# Mutations in a minibinder against a PAS domain-containing protein

The target is a PAS domain-containing protein from Nitrospinaceae.

Target sequence: MIGPLIPNDTPKSPTPAIPTNASTNVIYADKDLNIQYMNPACEKTLKTLEQYLPVKVDEILGKSIDIFHQNPAHQRKILADHRNLPHQVITQLGPKKIYILVSVIYDNKQDYLGLRLSWSVVTEK

Starting binder sequence: SDNDTLAEKRRKLLAFAKKLQEKTDRGESVAEEVRKYGEKYYRYGKEFLDEDGDNEEIVRGIFFVVNAMSEYRKKMEAAAQ

Structure prediction before any mutation:
Amino acid sequence: MIGPLIPNDTPKSPTPAIPTNASTNVIYADKDLNIQYMNPACEKTLKTLEQYLPVKVDEILGKSIDIFHQNPAHQRKILADHRNLPHQVITQLGPKKIYILVSVIYDNKQDYLGLRLSWSVVTEK
Amino acid sequence: SDNDTLAEKRRKLLAFAKKLQEKTDRGESVAEEVRKYGEKYYRYGKEFLDEDGDNEEIVRGIFFVVNAMSEYRKKMEAAAQ
Repeated sequence: MIGPLIPNDTPKSPTPAIPTNASTNVIYADKDLNIQYMNPACEKTLKTLEQYLPVKVDEILGKSIDIFHQNPAHQRKILADHRNLPHQVITQLGPKKIYILVSVIYDNKQDYLGLRLSWSVVTEK
Repeated sequence: SDNDTLAEKRRKLLAFAKKLQEKTDRGESVAEEVRKYGEKYYRYGKEFLDEDGDNEEIVRGIFFVVNAMSEYRKKMEAAAQ
């Protein structure tokens, strides 16, 4: 595994002062698949793609993850069976390919609470 | 309040979420707590995640609050029919 390209004489980014997910876009969806949190990286990235979204970024919280899928019923079936998770998907948002990793969030009694969606724009040339 | 440190906000959110869970487990209503404090503690959780990154304990705390708020709204909508 190759570490980041950091010059030998450059200190690493301060961990407590910088969010650990600065380059990763994160969404949390509840058990009804409604979006309840987006990290700052996610909001920033979605702003650059806002013209391809069915709603404005400021209106995403509370909406279903269905707004991002052409076939929501299919996606819901995959996500409803937690034995399929974690699940990796490559999909399209406007002109960009999107890599998504979906995993389950459980409460302290192992009951399903919702999903974590970690996603990024695939870097292509 | 805005003067709370992130550590204090974390503790207050988790204590609130635990209270909601315990009352729900006893079959008690959480409507008053959610109405008064739900959005505040949701914001505490969001602020912590924005600054300190992905943390499953905080995410679980947020979901207890959000689920209770969702149930409160559903009850208010049904009563308004």

All structures and binding outcomes here are computed predictions, not laboratory measurements.

## E51K/F64S

What happens if the binder's E51 on helix 2 reverses its charge while F64 on helix 3 shrinks to serine?

Result: The design roughly ties with the starting binder in silico, so the start remains the running best. Neither glutamate nor lysine at 51 keeps a lasting contact with the target. The binder's F64 rests against target D107, and serine gives up that contact. With so little overall change, the ring seems dispensable in this setting.

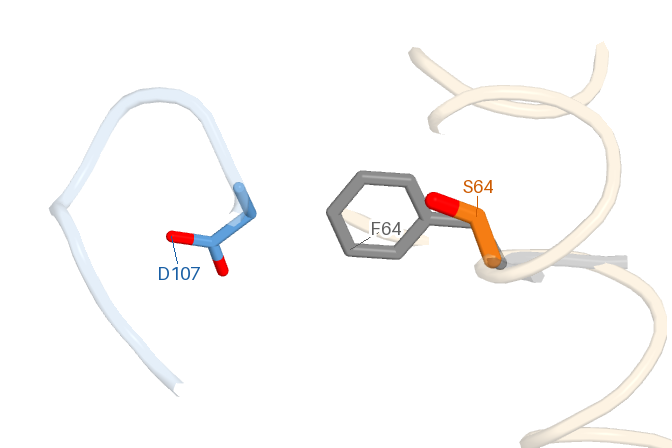
Binder mutation F64S near target D107, with the old side chain in gray, the new one in orange and the target in blue. Throughout, dashed lines are the polar contacts of just the one model drawn; the text follows the consensus of the predictions, so the two can differ.

## Y42F/G53V

Suppose the binder's Y42 on helix 2 loses its hydroxyl and G53, in the loop before helix 3, becomes valine. How does the pair fare?

Result: It outperforms the start in silico and becomes the running best. The binder's Y42 hydrogen-bonds to the backbone of target Q36, whereas F42 only grazes that residue. Glycine at 53 has no consistent partner, but valine nestles among target V26, Y28, Y37 and N39 and makes a backbone hydrogen bond to Y28.

The binder's L49 also gains contact with target Y28 and a backbone hydrogen bond to Y37, and binder S70 now hydrogen-bonds to target D32. Covering a largely nonpolar patch plausibly helps, although this design alone cannot separate the two mutations.

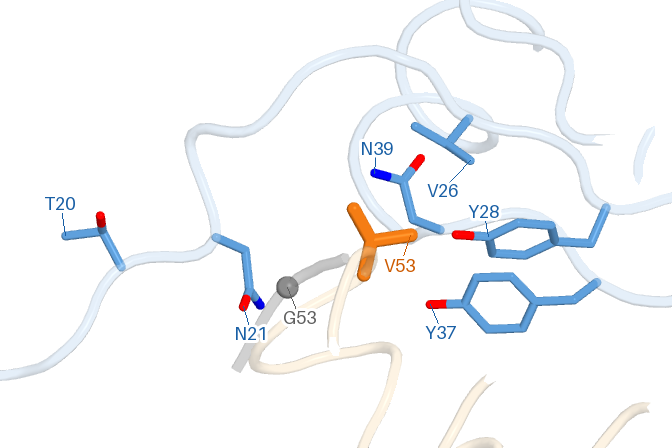
Binder mutation G53V with target T20, N21, V26, Y28, Y37 and N39.

## E51T/V66N

How does the binder respond to two small polar residues, threonine at 51 on helix 2 and asparagine at 66 on helix 3?

Result: In silico, it underperforms the running best by a wide margin and cannot be placed reliably on the target. Before the change, binder E51 just brushes target N21, while V66 lies against target Q36. Asparagine is harder to take out of water than valine and is a poor helix former. That makes V66N the likelier cause, especially as an earlier design tolerates lysine at 51, but neither mutation is tested alone.

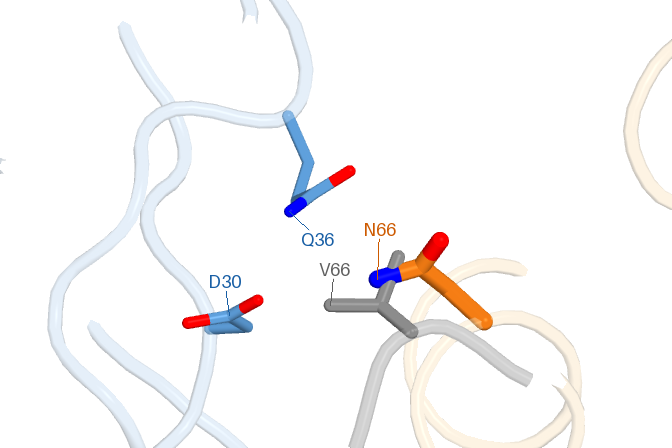
Binder mutation V66N beside target D30 and Q36.

## F64D/V66P

What if the binder's helix 3 takes an aspartate at 64 and a proline at 66?

Result: This design heavily underperforms in silico, and its position on the target is uncertain. In the running best, F64 meets target D107 and L113, and V66 meets target Q36. Aspartate would bring a negative charge near the target's acidic D107. Proline lacks the amide hydrogen that a helix uses to bond to its preceding turn. Either could account for the loss.

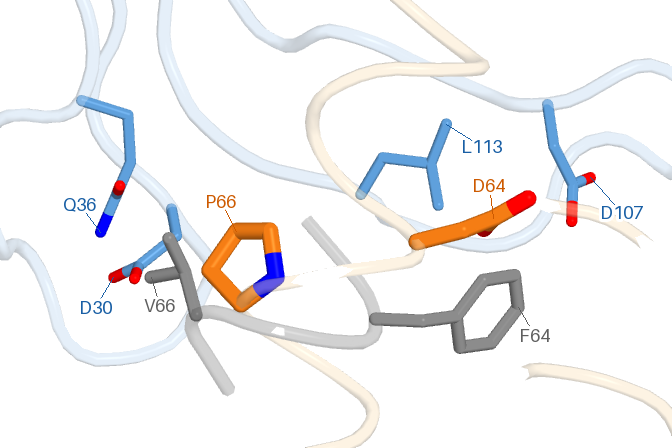
Binder mutations F64D/V66P with target D30, Q36, D107 and L113.

## D50R/V53T

Now exchange the binder's D50 on helix 2 for arginine and its loop V53 for threonine. Which way does the prediction move?

Result: The pair underperforms sharply in silico. The binder's D50 hydrogen-bonds to target Y37, through backbone as well as side chain, and leans on target P40. Arginine loses those bonds and merely skims target Y37, P40 and E43.

Threonine at 53 keeps the backbone bond to target Y28 and the contacts with V26 and N39, but no longer fits closely against Y28 or Y37. Both mutations loosen the modelled hold on target Y37, so both may contribute.

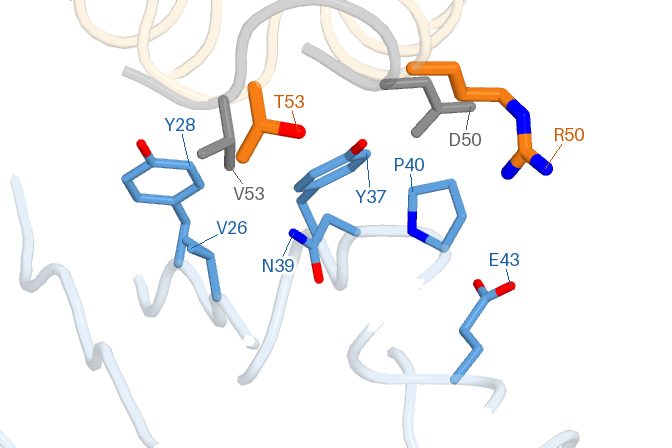
Binder mutations D50R/V53T among target V26, Y28, Y37, N39, P40 and E43.

## R60N

What follows when the binder's long, charged R60 on helix 3 becomes a short, neutral asparagine?

Result: R60N greatly underperforms the running best in silico, leaving no dependable model of the complex. Arginine lies along target D107 and L113, a pairing that suits its positive tip and hydrocarbon stem. Asparagine probably lacks the reach and chemistry to cover that surface.

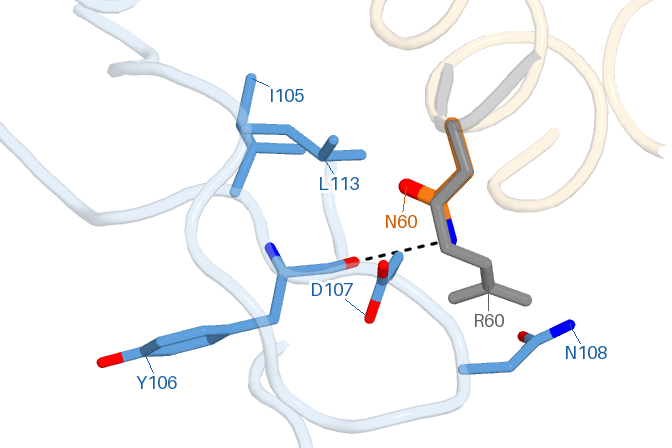
Binder mutation R60N near target I105, Y106, D107, N108 and L113.

## V53G

If the binder keeps F42 but returns to glycine at loop position 53, what do you expect?

Result: The design underperforms in silico, and the gap is large. Glycine loses valine's contacts with target V26, Y28, Y37 and N39, along with the backbone bond to Y28. The binder's L49 also loses its backbone bond to target Y37. This single mutation isolates valine's contribution to Y42F/G53V. The side chain likely both covers target surface and steadies the loop.

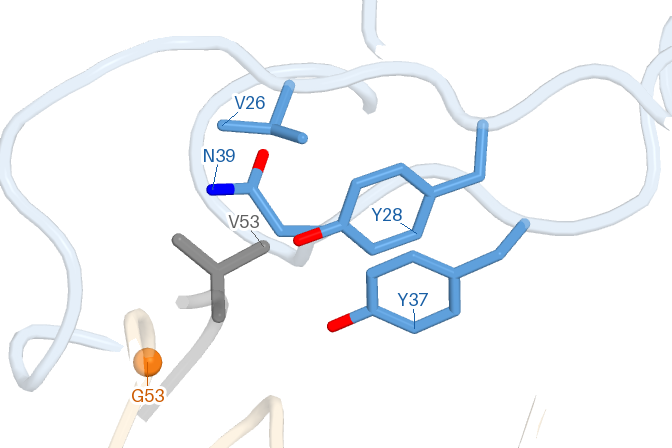
Binder mutation V53G with target V26, Y28, Y37 and N39.

## K46Y

How does an aromatic tyrosine compare with the binder's flexible K46 on helix 2?

Result: Tyrosine underperforms by a long way in silico, with no convincing bound arrangement. The lysine rests against target Y37, and its slender chain can bend to follow a ring. A rigid tyrosine may not fit the same space, though there are no reliable new contacts to confirm this.

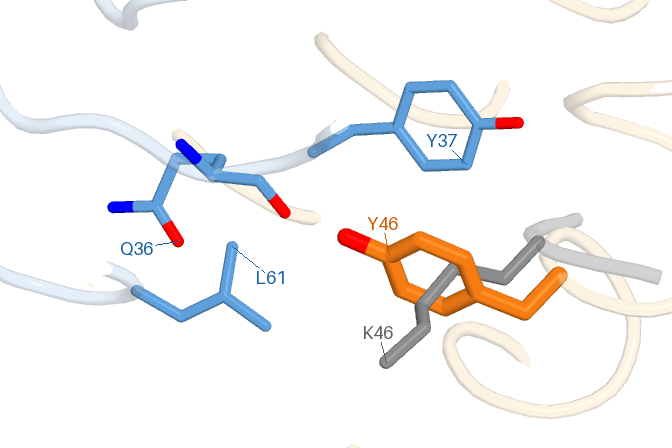
Binder mutation K46Y, laid onto the earlier design's pose, with target Q36, Y37 and L61.

## V53P

What does proline do in place of the binder's loop V53?

Result: V53P outperforms the running best in silico and is carried forward together with F42. Proline retains the contact with target V26 and the backbone hydrogen bond to Y28, but gives up valine's close fit against Y28, Y37 and N39. The binder's L49 also parts from target Y28, and its F63 from target D30.

The contacts therefore do not explain the gain. One possibility is that proline's ring holds the loop near its bound shape, so less flexibility has to be surrendered on binding.

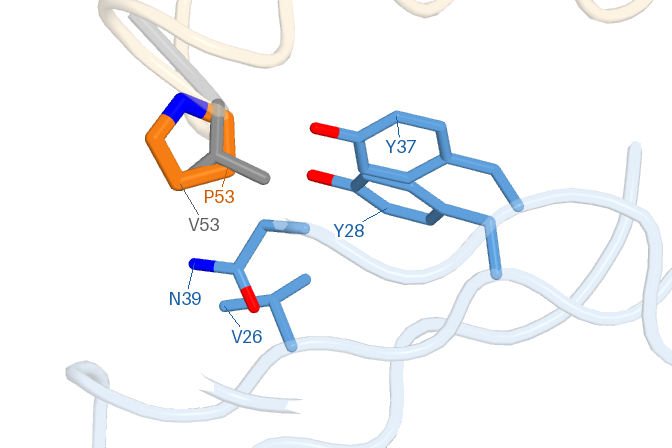
Binder mutation V53P beside target V26, Y28, Y37 and N39.

## P53A/E77A

Consider alanine at both the binder's loop position 53 and position 77 on helix 3. Where does that design land?

Result: It underperforms in silico, landing far below the running best without a trustworthy placement. The binder's E77 has no regular target partner, whereas P53 touches target V26 and bonds to Y28 through the backbone. Alanine offers less surface and less restraint than proline, which points toward P53A. An effect of E77A on the binder itself cannot be excluded.

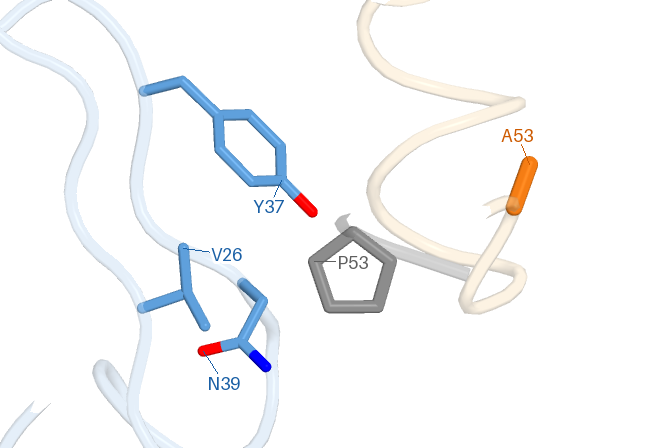
Binder mutation P53A, overlaid on the earlier design's pose, with target V26, Y37 and N39.

## L49I

Leucine and isoleucine have the same atoms, differently branched. What does the swap do at binder position 49 on helix 2?

Result: Isoleucine underperforms severely in silico, and the complex is no longer well defined. The binder's L49 sits against target Y37 and makes a backbone hydrogen bond to it. Moving the branch closer to the backbone may crowd this approach or strain the helix.

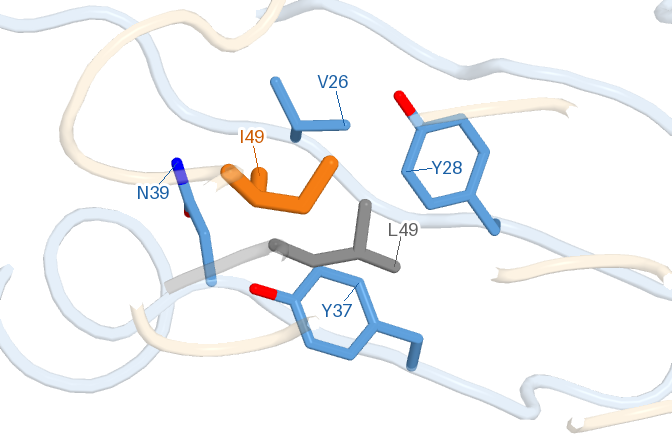
Binder mutation L49I near target V26, Y28, Y37 and N39.

## N67A

What comes of trimming the binder's N67 on helix 3 to alanine?

Result: By a large margin, the design underperforms in silico. Asparagine contacts target K31 and hydrogen-bonds to the backbone of target L113. Alanine touches L113, but its methyl group cannot form that bond.

The binder also shifts. Its D25 gains close contact with target K109 and its S70 bonds to target D30, while its R60 leaves target L113. The new contacts do not compensate, suggesting that the asparagine's amide helps align helix 3.

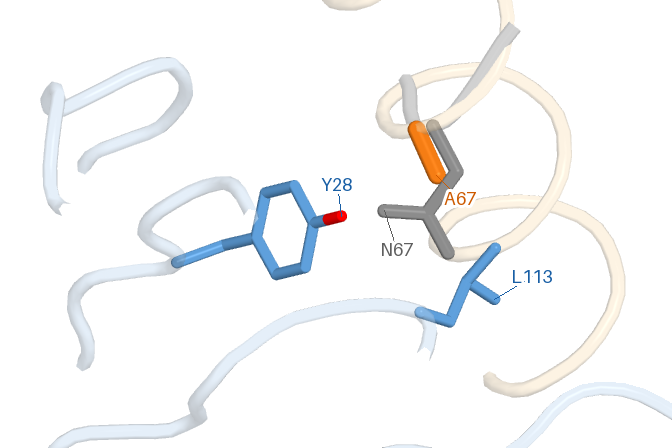
Binder mutation N67A, with the old binder laid onto the new pose, beside target Y28 and L113.

## V59I

What difference does one extra carbon make at the binder's V59 on helix 3?

Result: A large one, as V59I underperforms in silico. Both side chains contact Y28 and I105 on the target's strands, but with isoleucine the binder's P53 loses touch with target V26. Valine may already fill the available space, so that added bulk lifts the neighboring loop away.

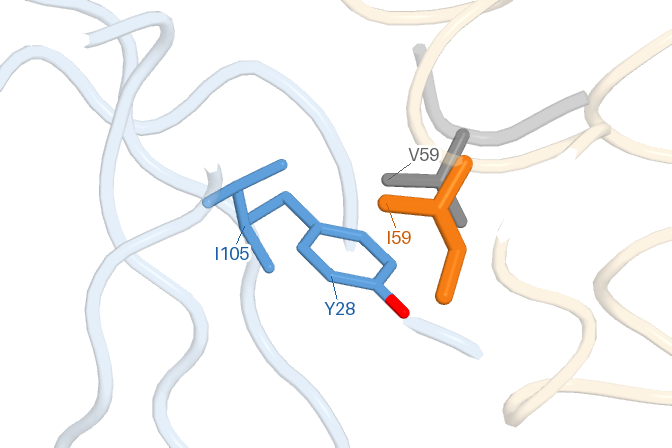
Binder mutation V59I with target Y28 and I105.

## P53W

And if the binder's loop carries tryptophan, the largest side chain, at 53?

Result: Tryptophan strongly underperforms proline in silico. It keeps the contact with target V26 and the backbone bond to Y28, and also reaches target T24 and R116. However, the binder's adjacent D54 loses its salt bridge to target R116. The broader contact apparently fails to repay the broken charge pair and the loss of proline's rigidity.

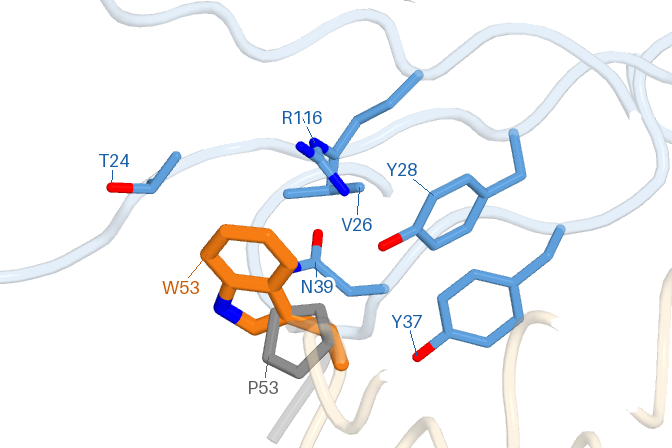
Binder mutation P53W among target T24, V26, Y28, Y37, N39 and R116.

## F42H/L49Y

How does the binder fare with two polar rings on helix 2, histidine at 42 and tyrosine at 49?

Result: The combination underperforms steeply in silico and yields no credible bound structure. In the running best, F42 makes only glancing contact with target Q36, while L49 holds target Y37 by close contact and a backbone bond. Since even isoleucine is poorly tolerated at 49, the bulkier tyrosine is a reasonable suspect, but histidine's share is unknown.

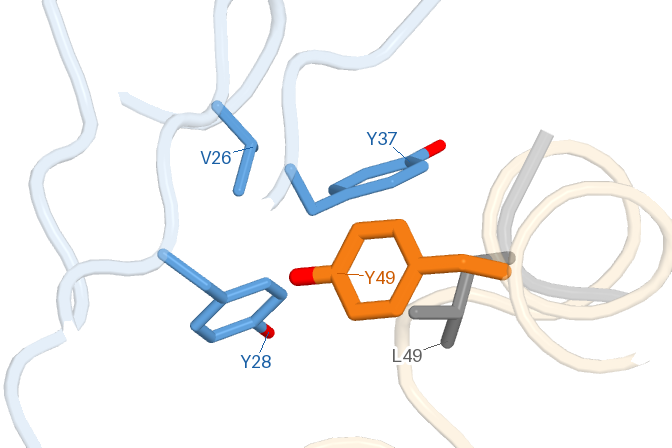
Binder mutation L49Y, superimposed on the earlier design's pose, with target V26, Y28 and Y37.

## I62F

What changes when the binder's I62 on helix 3 becomes phenylalanine?

Result: This design outperforms the running best in silico and takes its place. Isoleucine makes no persistent contact with the target, but phenylalanine reaches target Q36 and Y37. The binder's L49 also regains contact with target Y28. The longer, flat side chain appears to fill unused space beside a strand that the binder already grips.

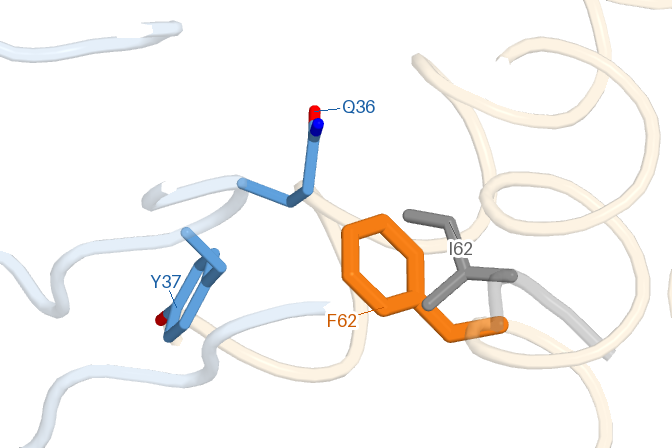
Binder mutation I62F beside target Q36 and Y37.

## F63H

What is the effect of replacing the binder's F63 on helix 3 with the smaller, polar ring of histidine?

Result: The two designs perform about equally in silico, and the running best keeps F63. Phenylalanine contacts target Y28, A29, I105, L113 and G114. Histidine stays against Y28, I105 and L113 and hydrogen-bonds to the backbone of A29. The binder's N67 gains a bond to the backbone of target K31, while its D54 loses one to target Y28. These gains and losses seem to cancel.

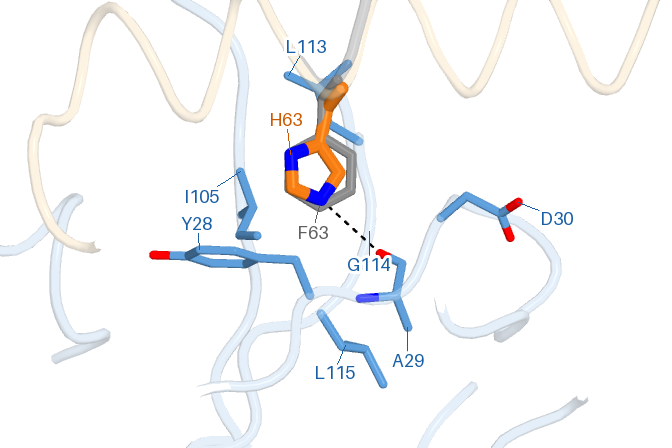
Binder mutation F63H with target Y28, A29, D30, I105, L113, G114 and L115.

## Y42F/G53P/I62F

The best design overall carries Y42F/G53P/I62F relative to the starting binder, which it far outperforms in silico.

Final binder sequence: SDNDTLAEKRRKLLAFAKKLQEKTDRGESVAEEVRKYGEKYFRYGKEFLDEDPDNEEIVRGFFFVVNAMSEYRKKMEAAAQ

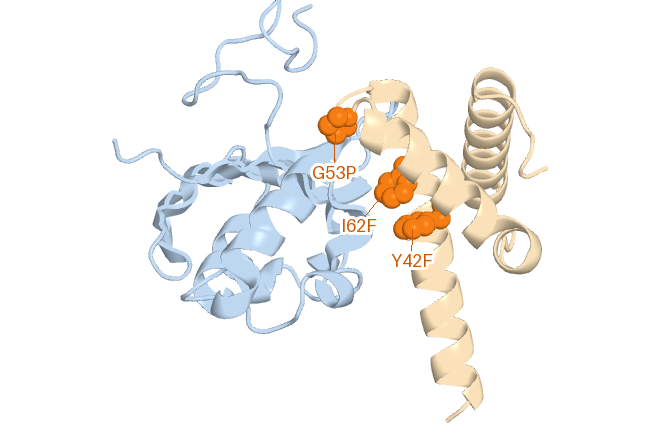
The whole final complex, with the target in pale blue, the binder in pale orange and side chains that differ from the start as orange spheres.

So what does this target want from a binder? Around target V26, Y28, Q36, Y37 and I105, the predictions favor closely fitted nonpolar side chains: the binder's L49, V59 and F62. At loop position 53 they favor a compact nonpolar residue, proline ahead of valine. Binder position 63 accepts either phenylalanine or histidine, and V66 looks worth keeping, though it is changed only in paired mutations.

The predictions also favor retaining the binder's polar residues around this patch: K46 and D50 at target Y37, D54 paired with target R116, the long R60 beside target D107, and N67 bonded to the backbone of target L113. Modelled salt bridges from binder D25 to target K109 and from binder K74 to target D32 complete the interface, but no mutation tests them.

In the binder, the predictions disfavor glycine or tryptophan at 53, isoleucine at 49 or 59, tyrosine at 46, asparagine at 60 and alanine at 67. Extra bulk is favored at 62, where it reaches new target surface, and disfavored where it costs an existing contact.